# Computed replacement series for a nanobody against a CRM domain-containing protein from Thermoprotei

## The target and its site

The target was a CRM domain-containing protein from Thermoprotei, and the sequence used may be one domain of it. CRM domains are known as RNA-binding modules.

Target sequence: MSSEKEFRRKLERRDVNRIMSTEKAVIRIGVKGLTEGLLNEIKRQLNARGVIKIRVLKSVREKITEEDLKEFLRKINARIISRRGYVYLVAKT

The binder was a nanobody (VHH) of 126 residues.

Starting binder sequence: QVQLQESGGGLVAAGGSLRLSCAASGNISNISVVGWYRQAPGKERELVASITILDLTNYADSVKGRFTISRDNAKNTVYLAMASLKPEDTAVYYCAAVANRDGVFLRPKEEEYDYWGQGTQVTVSS

Predicted starting complex, target first:
């Protein structure tokens, strides 16, 4: 149980690269910003998928720093595990 | 349709502490961000700290580690706890609120704040 749980929480670099290059962003952050509704949707997607891609749209990139996004995700025990531009790969902590 | 009332200002010795309060009334369900600004004589008004309805907080570098913003939903009040006060913290402190149902951002521009209080004077003596 513990070993399998630890394996599920750690992604190999090869898996991260594949996910970042091939899968669509599940959640887009736009003009609505960092809302409770967005946080709840991220939580639902993480529970269903284990790891998700989040895209910060160009229109709001100057309004949301990476640190803001980190603090926001921490509210649901999630963290950024990889970044490519304004696309973030996010998993549970 | 939101009224903001600051309180808690006054004269305090350097190294001392104060807690400012910002009581909100009216149609407050639409408030998404509350910020504390300050303006010293001869200077432009500057953001001190802000807090969202999810308790995400932002602080100016000059106050980080010394000031804490928090909120009490039961009292519809936002607080600014100020510790280790310095003479350069002397200013009029303003509470401000963004009423924005469609967008919640931790760093609104000053012009995006829809409601402002009257200000409360904080004077830190050396």
């Amino acid at each position: 149980m513990s070993s399998e749980k630890e394996f599920r929480r750690k992604l190999e670099r090869r898996d991260v690269n594949r996910i970042m290059s091939t899968e669509k962003a599940v959640i887009r952050i736009g003009v609505k910003g960092l809302t409770e509704g967005l946080l709840n949707e991220i939580k639902r997607q993480l529970n269903a998928r284990g790891v998700i891609k989040i895209r910060v749209l160009k229109s709001v990139r100057e309004k949301i720093t990476e640190e803001d996004l980190k603090e926001f995700l921490r509210k649901i025990n999630a963290r950024i595990i990889s970044r490519r531009g304004y696309v973030y790969l996010v998993a549970k902590t | 349709q939101v009224q903001l009332q600051e309180s808690g200002g006054g004269l305090v010795a350097a190294g001392g502490s104060l807690r400012l309060s910002c009581a909100a009334s009216g149609n407050i369900s639409n408030i998404s961000v509350v910020g504390w600004y300050r303006q010293a004589p001869g200077k432009e008004r500057e953001l001190v700290a802000s807090i969202t309805i999810l308790d995400l907080t932002n602080y100016a570098d000059s106050v980080k580690g010394r000031f804490t913003i928090s909120r009490d939903n039961a009292k519809n009040t936002v607080y600014l706890a100020m510790a280790s006060l310095k003479p350069e913290d002397t200013a009029v402190y303003y509470c401000a609120a963004v009423a924005n149902r469609d967008g919640v951002f931790l760093r609104p521009k000053e012009e995006e704040y829809d409601y402002w209080g009257q200000g409360t004077q904080v004077t830190v003596s050396s």

Every structure here was modelled, and changes in binding were judged from a structure prediction model's confidence in the interface; nothing was measured at the bench. Whether any of these designs binds in reality is unknown.

In the starting model, the binder met two kinds of target surface. One was helical and included E36, K63, D68, E71, F72 and K75 of the target. The other was formed by loops, chiefly V31 to T35, with V60, I64 and T65 nearby. CDR2 of the binder placed L54 against E36 and F72, and L56 against E71, F72 and K75, while the backbone of T57 hydrogen-bonded to E71. In CDR3, V104 paired backbone to backbone with K32 and L34, and its side chain lay on L34 and T35. F105 sat among V31, K32, G33, V60, K63 and I64, L106 rested on D68, and R107 contacted T65 and formed a salt bridge with D68.

## F105, L56 and R107: the first contacts examined

The first variant carried F105M, in CDR3. Against the target, the F105M form was predicted to perform worse than the running best, which was still the starting design. F105 had touched six target residues, from V31 to I64. The model gave no reliable placement for M105, so its contacts could not be compared; the loss of an aromatic ring from a mostly nonpolar pocket may have contributed.

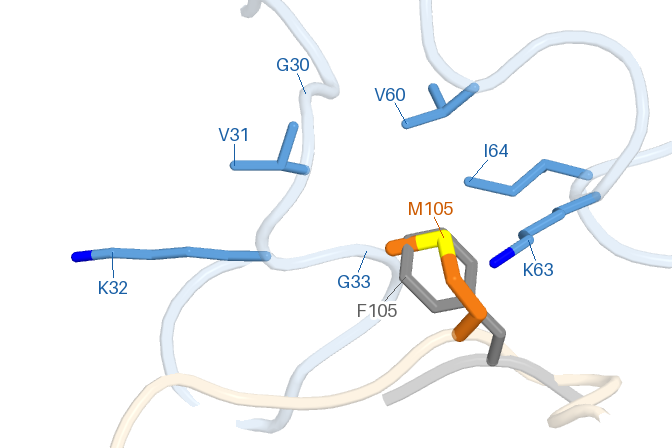
Close-up of F105M, with the old side chain gray, the new one orange and target residues G30, V31, K32, G33, V60, K63 and I64 blue. These views use one predicted model apiece and draw its polar contacts as dashes; some don't hold up in repeat predictions, and the text doesn't count them.

The next replacement was L56I, in CDR2. Variant L56I behaved in the model as a compromised binder, and the starting design was kept. L56 had lain on E71, F72 and K75 of the target. Isoleucine is equally nonpolar and about the same size, so the difference probably lay in its branched shape, though no dependable pose was available to show how.

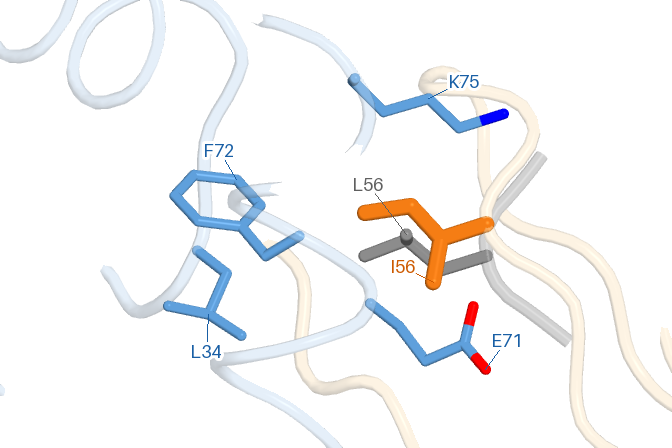
Close-up of L56I beside target residues L34, E71, F72 and K75.

R107H followed, near the end of the CDR3 contact region. After R107H, the binder was predicted to bind more loosely, and the running best was unchanged. R107 had touched T65 and paired its positive charge with the negative charge of D68. Histidine is smaller and often uncharged at neutral pH, so a weaker partnership with D68 is a plausible reason.

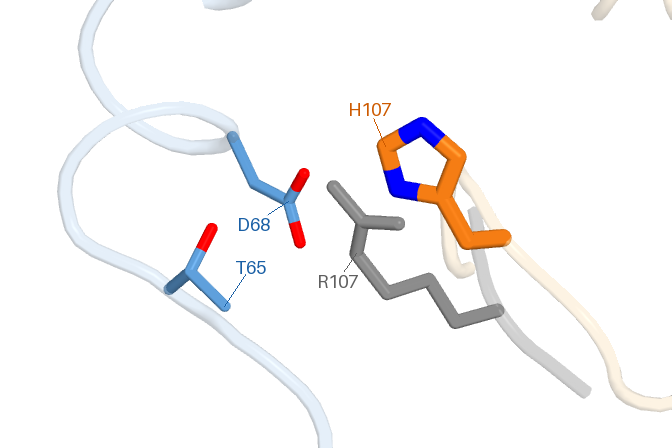
Close-up of R107H beside target residues T65 and D68.

The series returned to CDR2 with L56N, again on the starting design. Against the target, the L56N variant performed worse than the running best by prediction. Asparagine is polar, and it probably made a poorer partner for F72 than leucine had. Its position was not confidently modelled.

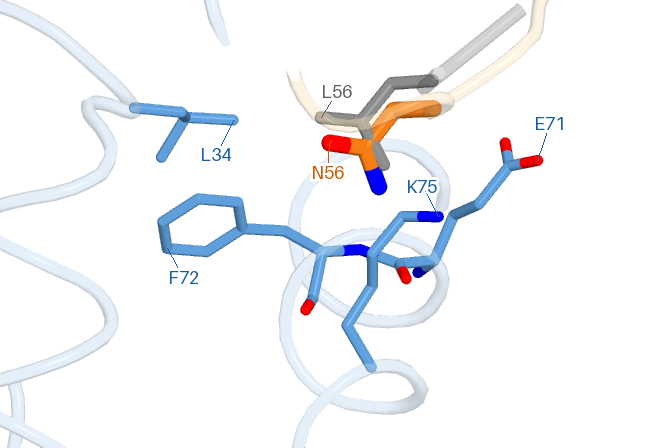
Close-up of L56N beside target residues L34, E71, F72 and K75.

F105Q placed a polar amide where the phenylalanine had been. Against the target, the F105Q form was expected to perform worse than the running best, so F105 stayed. The old ring had contacted V31, V60 and I64 as well as K32, G33 and K63. Glutamine offers less nonpolar surface to such neighbors, which may explain the result, although the interface was not resolved with confidence.

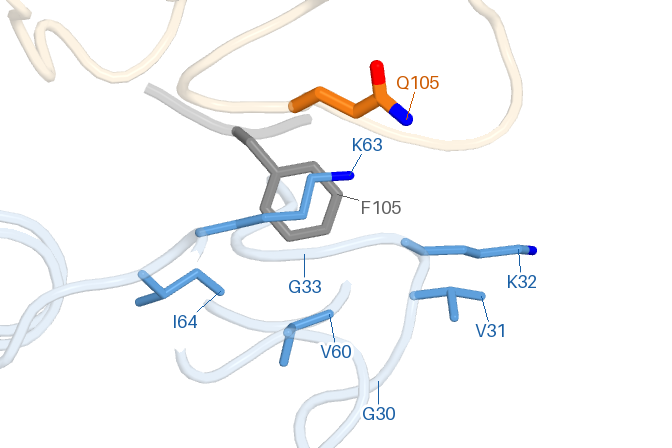
Close-up of F105Q beside target residues G30, V31, K32, G33, V60, K63 and I64.

L56Y tested a larger, aromatic side chain in CDR2. Variant L56Y behaved as a compromised binder in the prediction, and L56 was retained. Tyrosine could in principle have stacked on F72, but it is much bulkier than leucine. The space beside E71, F72 and K75 may not have accommodated it; the model offered no trustworthy pose to settle the point.

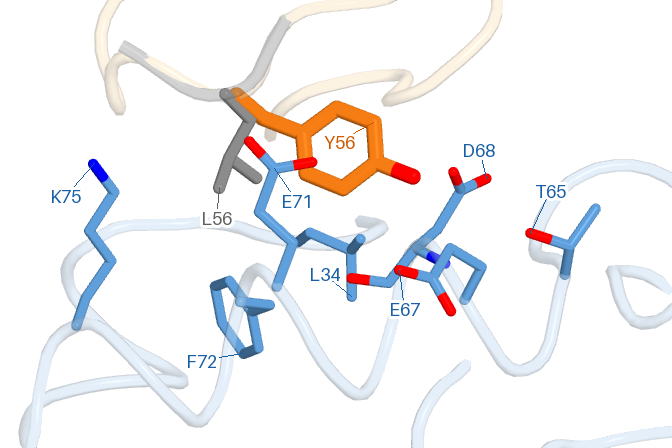
Close-up of L56Y, laid onto the earlier design's pose, beside target residues L34, T65, E67, D68, E71, F72 and K75.

R107K kept the positive charge at position 107 while changing the group that carried it. After R107K, the binder was predicted to bind more loosely, and the starting design remained the running best. Because lysine is also positively charged, charge alone seemed insufficient opposite D68. Arginine's larger charged group may have suited T65 and D68 better, but the variant's own contacts were uncertain.

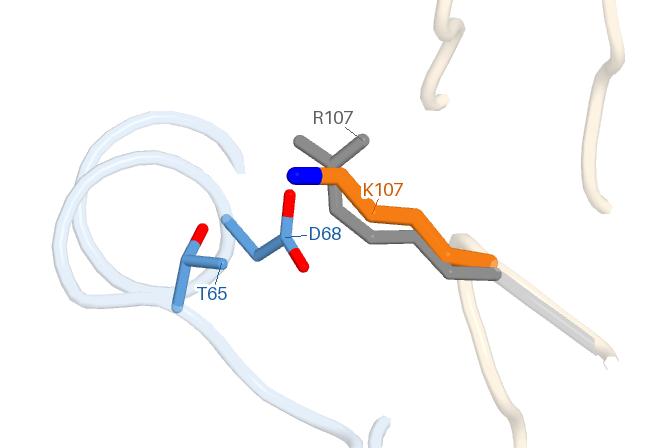
Close-up of R107K, laid onto the earlier design's pose, beside target residues T65 and D68.

F105L retained a nonpolar side chain but removed the ring. Against the target, the F105L variant performed worse than the running best in the model. Leucine is smaller than phenylalanine and not aromatic, so it probably filled the region around V31, V60 and I64 less completely. No pose was firm enough to confirm this.

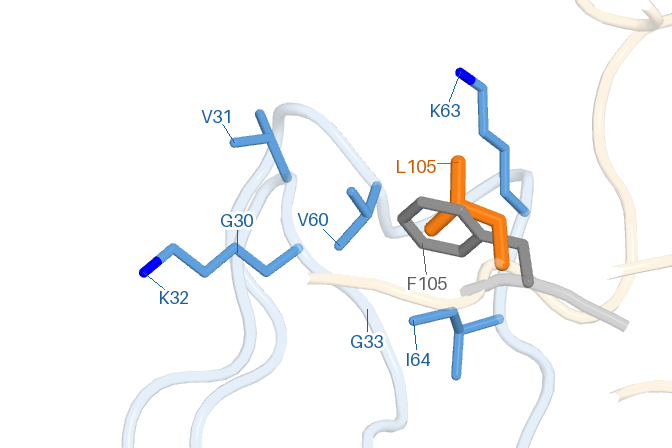
Close-up of F105L beside target residues G30, V31, K32, G33, V60, K63 and I64.

## Positions 102 and 103, with R107 revisited

D102S moved attention to the start of the CDR3 contact region. Against the target, the D102S form was predicted to perform better than the running best, and it was carried forward. D102 had come only marginally near V31 and K32, and S102 made just a slight approach to V31. Such sparse contacts do not explain the gain, particularly as the replacement removed a negative charge from the neighborhood of K32.

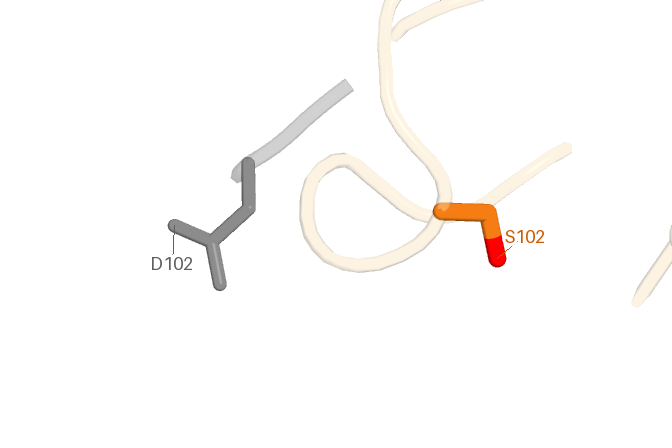
Close-up of D102S, with the old binder laid onto the new pose and no target residue near enough to be drawn.

R107K was then repeated in the D102S background. Variant R107K behaved as a severely compromised binder by prediction, and the D102S design was kept. In this background R107 lay on D68 and formed a salt bridge with it. Lysine again kept the charge without keeping the predicted performance, consistent with a need for arginine itself. The new side chain could not be placed reliably.

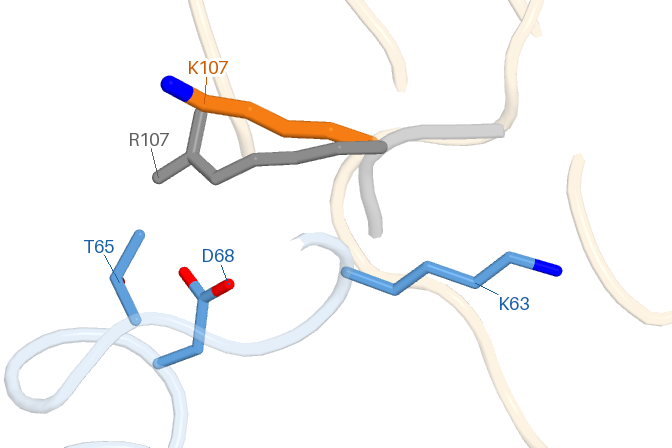
Close-up of R107K in the D102S background, laid onto the earlier design's pose, beside target residues K63, T65 and D68.

G103R introduced a long, positively charged side chain where there had been none. After G103R, the binder was predicted to bind far more tightly, and this design, now carrying S102 and R103, became the running best. G103 had scarcely met V31 and K32, whereas the R103 side chain hydrogen-bonded to the backbone of V31. That new bond may have outweighed the cost of placing R103 near the like-charged K63. Elsewhere, L54 gained contact with L39 and L56 with L34, while L106 lost its contact with D68 and E112 its salt bridge with K63.

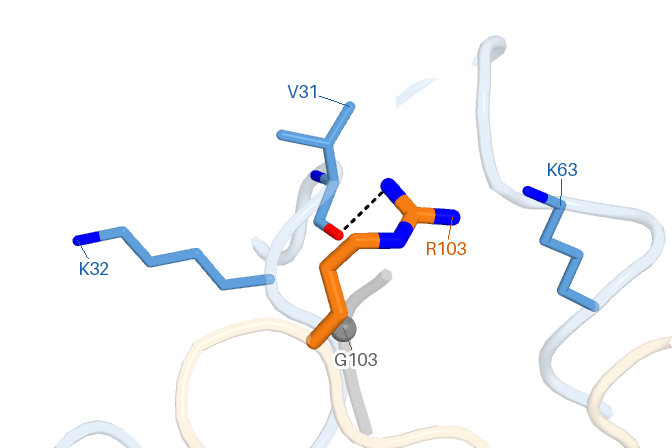
Close-up of G103R beside target residues V31, K32 and K63.

## V104, F105 and the CDR2 leucines

V104N altered the residue between R103 and F105. Against the target, the V104N variant performed far worse than the running best in the prediction, so V104 was retained. V104 had paired through its backbone with K32 and L34 and set its side chain on L34 and T35. Asparagine still has a backbone able to hydrogen-bond, so its polar side chain was probably the poorer match for L34. Its actual arrangement was not modelled with confidence.

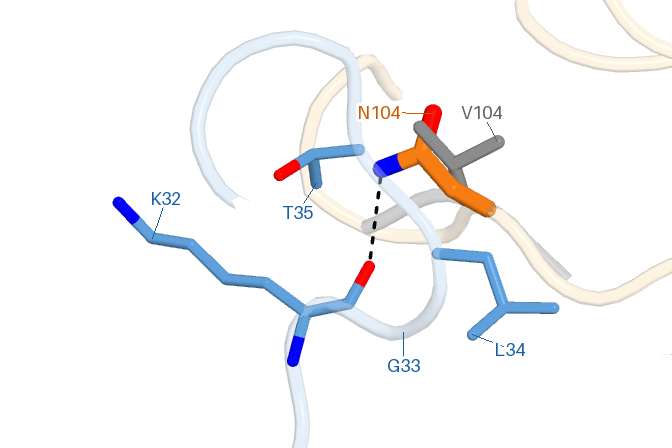
Close-up of V104N beside target residues K32, G33, L34 and T35.

F105L was tried again, now with S102 and R103 present. Against the target, the F105L form was predicted to perform far worse than the running best. This time the contacts were visible: F105 had touched V31, K32, G33, V60, K63 and I64, but L105 kept only I64. R103 gained contact with K32, while V104 lost L34. The smaller, non-aromatic side chain probably left much of the site unfilled.

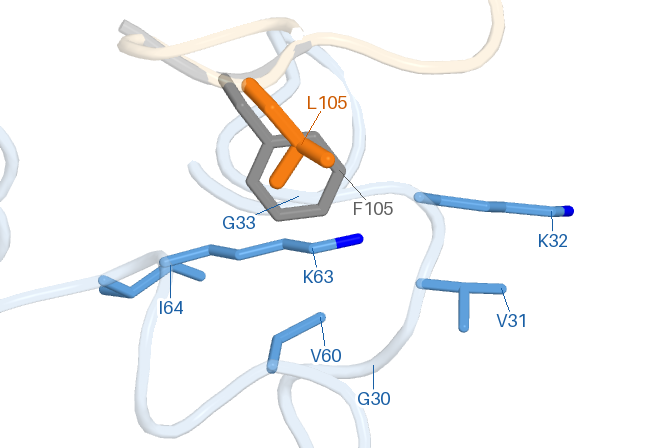
Close-up of F105L in the S102 and R103 background beside target residues G30, V31, K32, G33, V60, K63 and I64.

L56K put a positive charge into CDR2. Variant L56K behaved as a badly compromised binder in the model, and the running best stood. L56 had been in contact with L34, E71 and F72. Lysine might have attracted E71, but any such benefit was evidently insufficient, perhaps because a charged group suited L34 and F72 poorly. The pose was too uncertain to show which contacts survived.

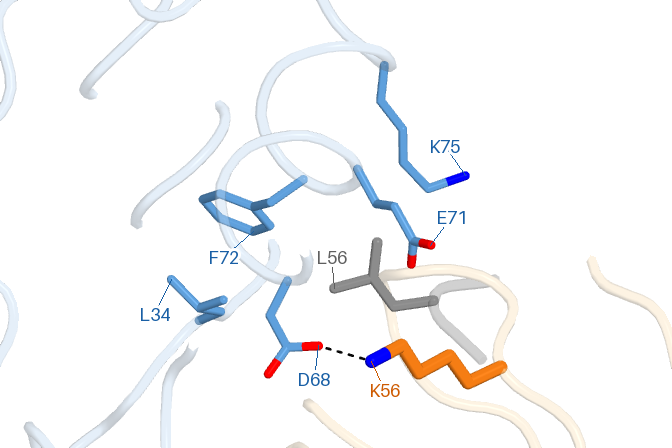
Close-up of L56K beside target residues L34, D68, E71, F72 and K75.

L54D changed the other CDR2 leucine. After L54D, the binder was predicted to bind far more loosely, and L54 was kept. L54 had rested on E36, L39 and F72, with its backbone hydrogen-bonded to K75. Aspartate would bring a negative charge toward the like-charged E36 and give up nonpolar surface near L39 and F72, a likely reason for the decline. No reliable pose was obtained.

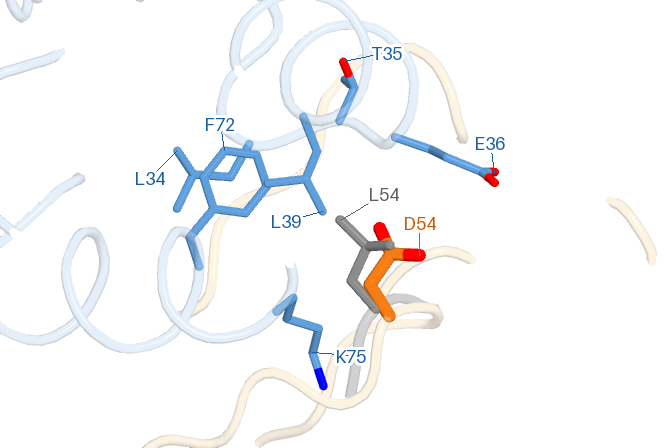
Close-up of L54D beside target residues L34, T35, E36, L39, F72 and K75.

F105V offered a still smaller nonpolar side chain in place of the ring. Against the target, the F105V variant performed far worse than the running best, as computed. Valine probably could not span the surface that F105 had covered from V31 to I64. The new contacts were not resolved confidently.

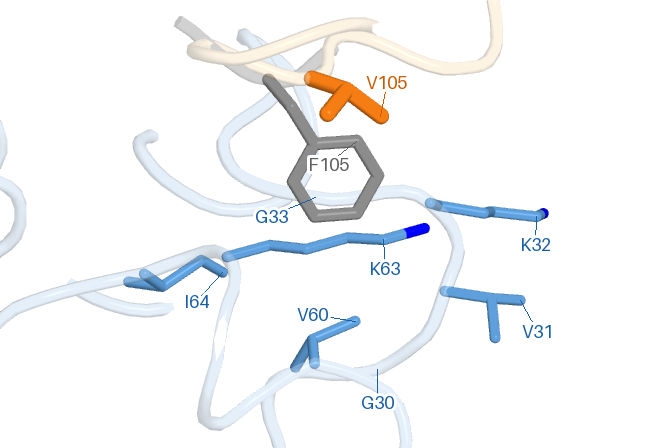
Close-up of F105V beside target residues G30, V31, K32, G33, V60, K63 and I64.

## The CDR3 contacts from 102 to 107

R103Q removed the charge at position 103 but left a polar side chain. Against the target, the R103Q form was expected to perform worse than the running best, and R103 stayed. Q103 no longer formed the hydrogen bond to V31's backbone and only grazed V31 and K32; V104 also lost contact with L34. Relief from the like charge of K63 apparently did not compensate for these losses.

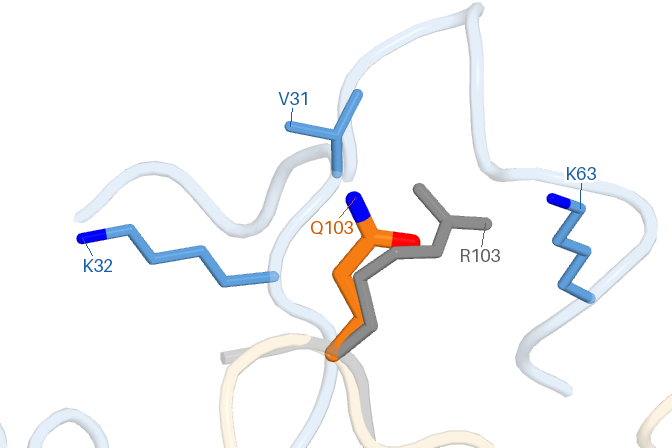
Close-up of R103Q beside target residues V31, K32 and K63.

R107N replaced the charged arginine with a shorter, neutral residue. Variant R107N behaved as a severely compromised binder in the prediction, leaving the running best in place. R107 had formed a salt bridge with D68, which asparagine cannot make because it carries no charge. That loss probably mattered, although N107 itself was not placed with confidence.

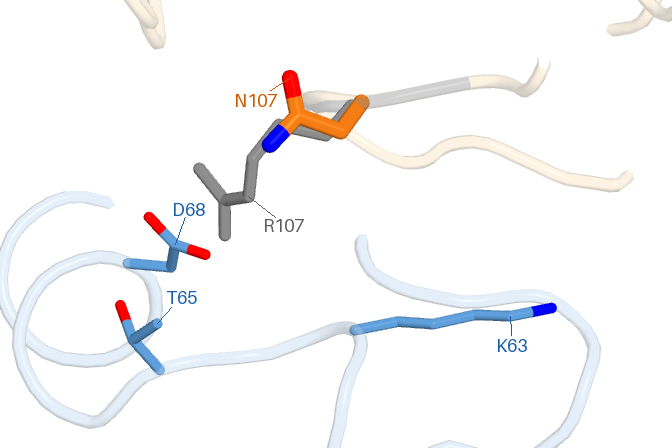
Close-up of R107N beside target residues K63, T65 and D68.

S102D restored aspartate at position 102, this time beside R103. After S102D, the binder was predicted to bind more tightly, and the replacement was carried forward. S102 had made only faint contact with V31 and K32, while D102 lay against K32, where opposite charges may have helped. L106 also regained its contact with D68. The preference at 102 had therefore reversed since G103 was replaced, suggesting that it depended on the neighboring residue.

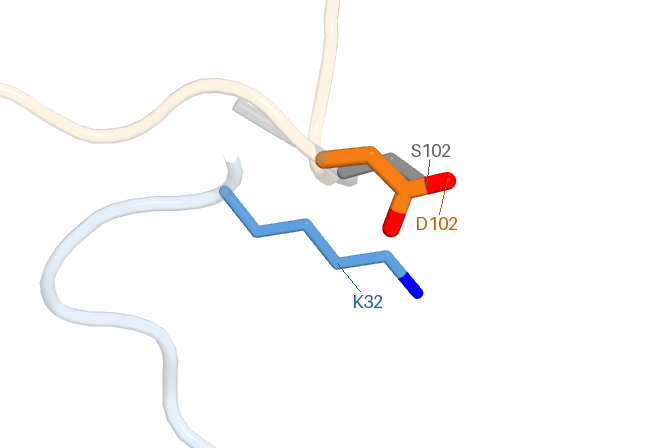
Close-up of S102D beside target residue K32.

## The final interface and what the target wants

The S102D variant was the overall best, and its interface was modelled with confidence. With aspartate back at 102, it differed from the starting design only by G103R, and was predicted to be far better.

Final binder sequence: QVQLQESGGGLVAAGGSLRLSCAASGNISNISVVGWYRQAPGKERELVASITILDLTNYADSVKGRFTISRDNAKNTVYLAMASLKPEDTAVYYCAAVANRDRVFLRPKEEEYDYWGQGTQVTVSS

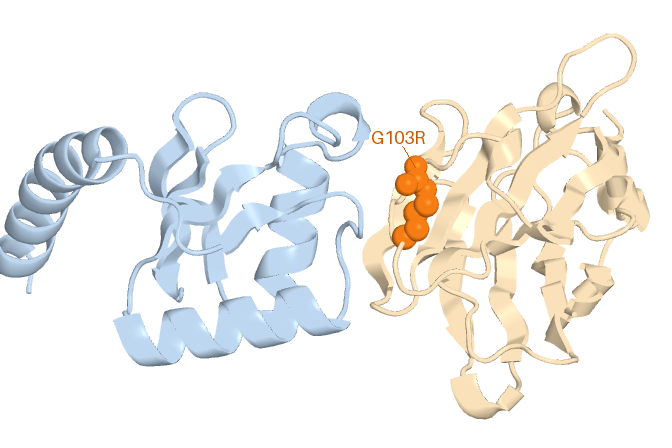
The whole final complex, with the target pale blue, the binder pale orange and the side chain that differs from the start, R103, shown as orange spheres.

The predictions favor a binder that covers both the target's V31 to T35 loop and its helical surface around D68 to F72. At position 105 they favor phenylalanine: methionine, glutamine, leucine and valine were all predicted to be worse, so neither a polar nor a smaller nonpolar side chain sufficed. Position 104 favors valine, which joins backbone pairing with nonpolar contact to L34, over the one polar alternative examined.

In CDR2, leucine at 56 was preferred to isoleucine, asparagine, tyrosine and lysine, which points to a particular nonpolar shape rather than greasiness alone. Leucine also appears best kept at 54, where an acid near E36 is to be avoided. Opposite D68, position 107 favors arginine; histidine, asparagine and even lysine were predicted to be worse.

Position 103 favors arginine over glycine and glutamine. The reason is less settled, because its hydrogen bond to V31 was not among the contacts of the final model, while the like charge of K63 remained close. Position 102 should be chosen together with 103: serine was predicted to be better beside G103, and aspartate beside R103.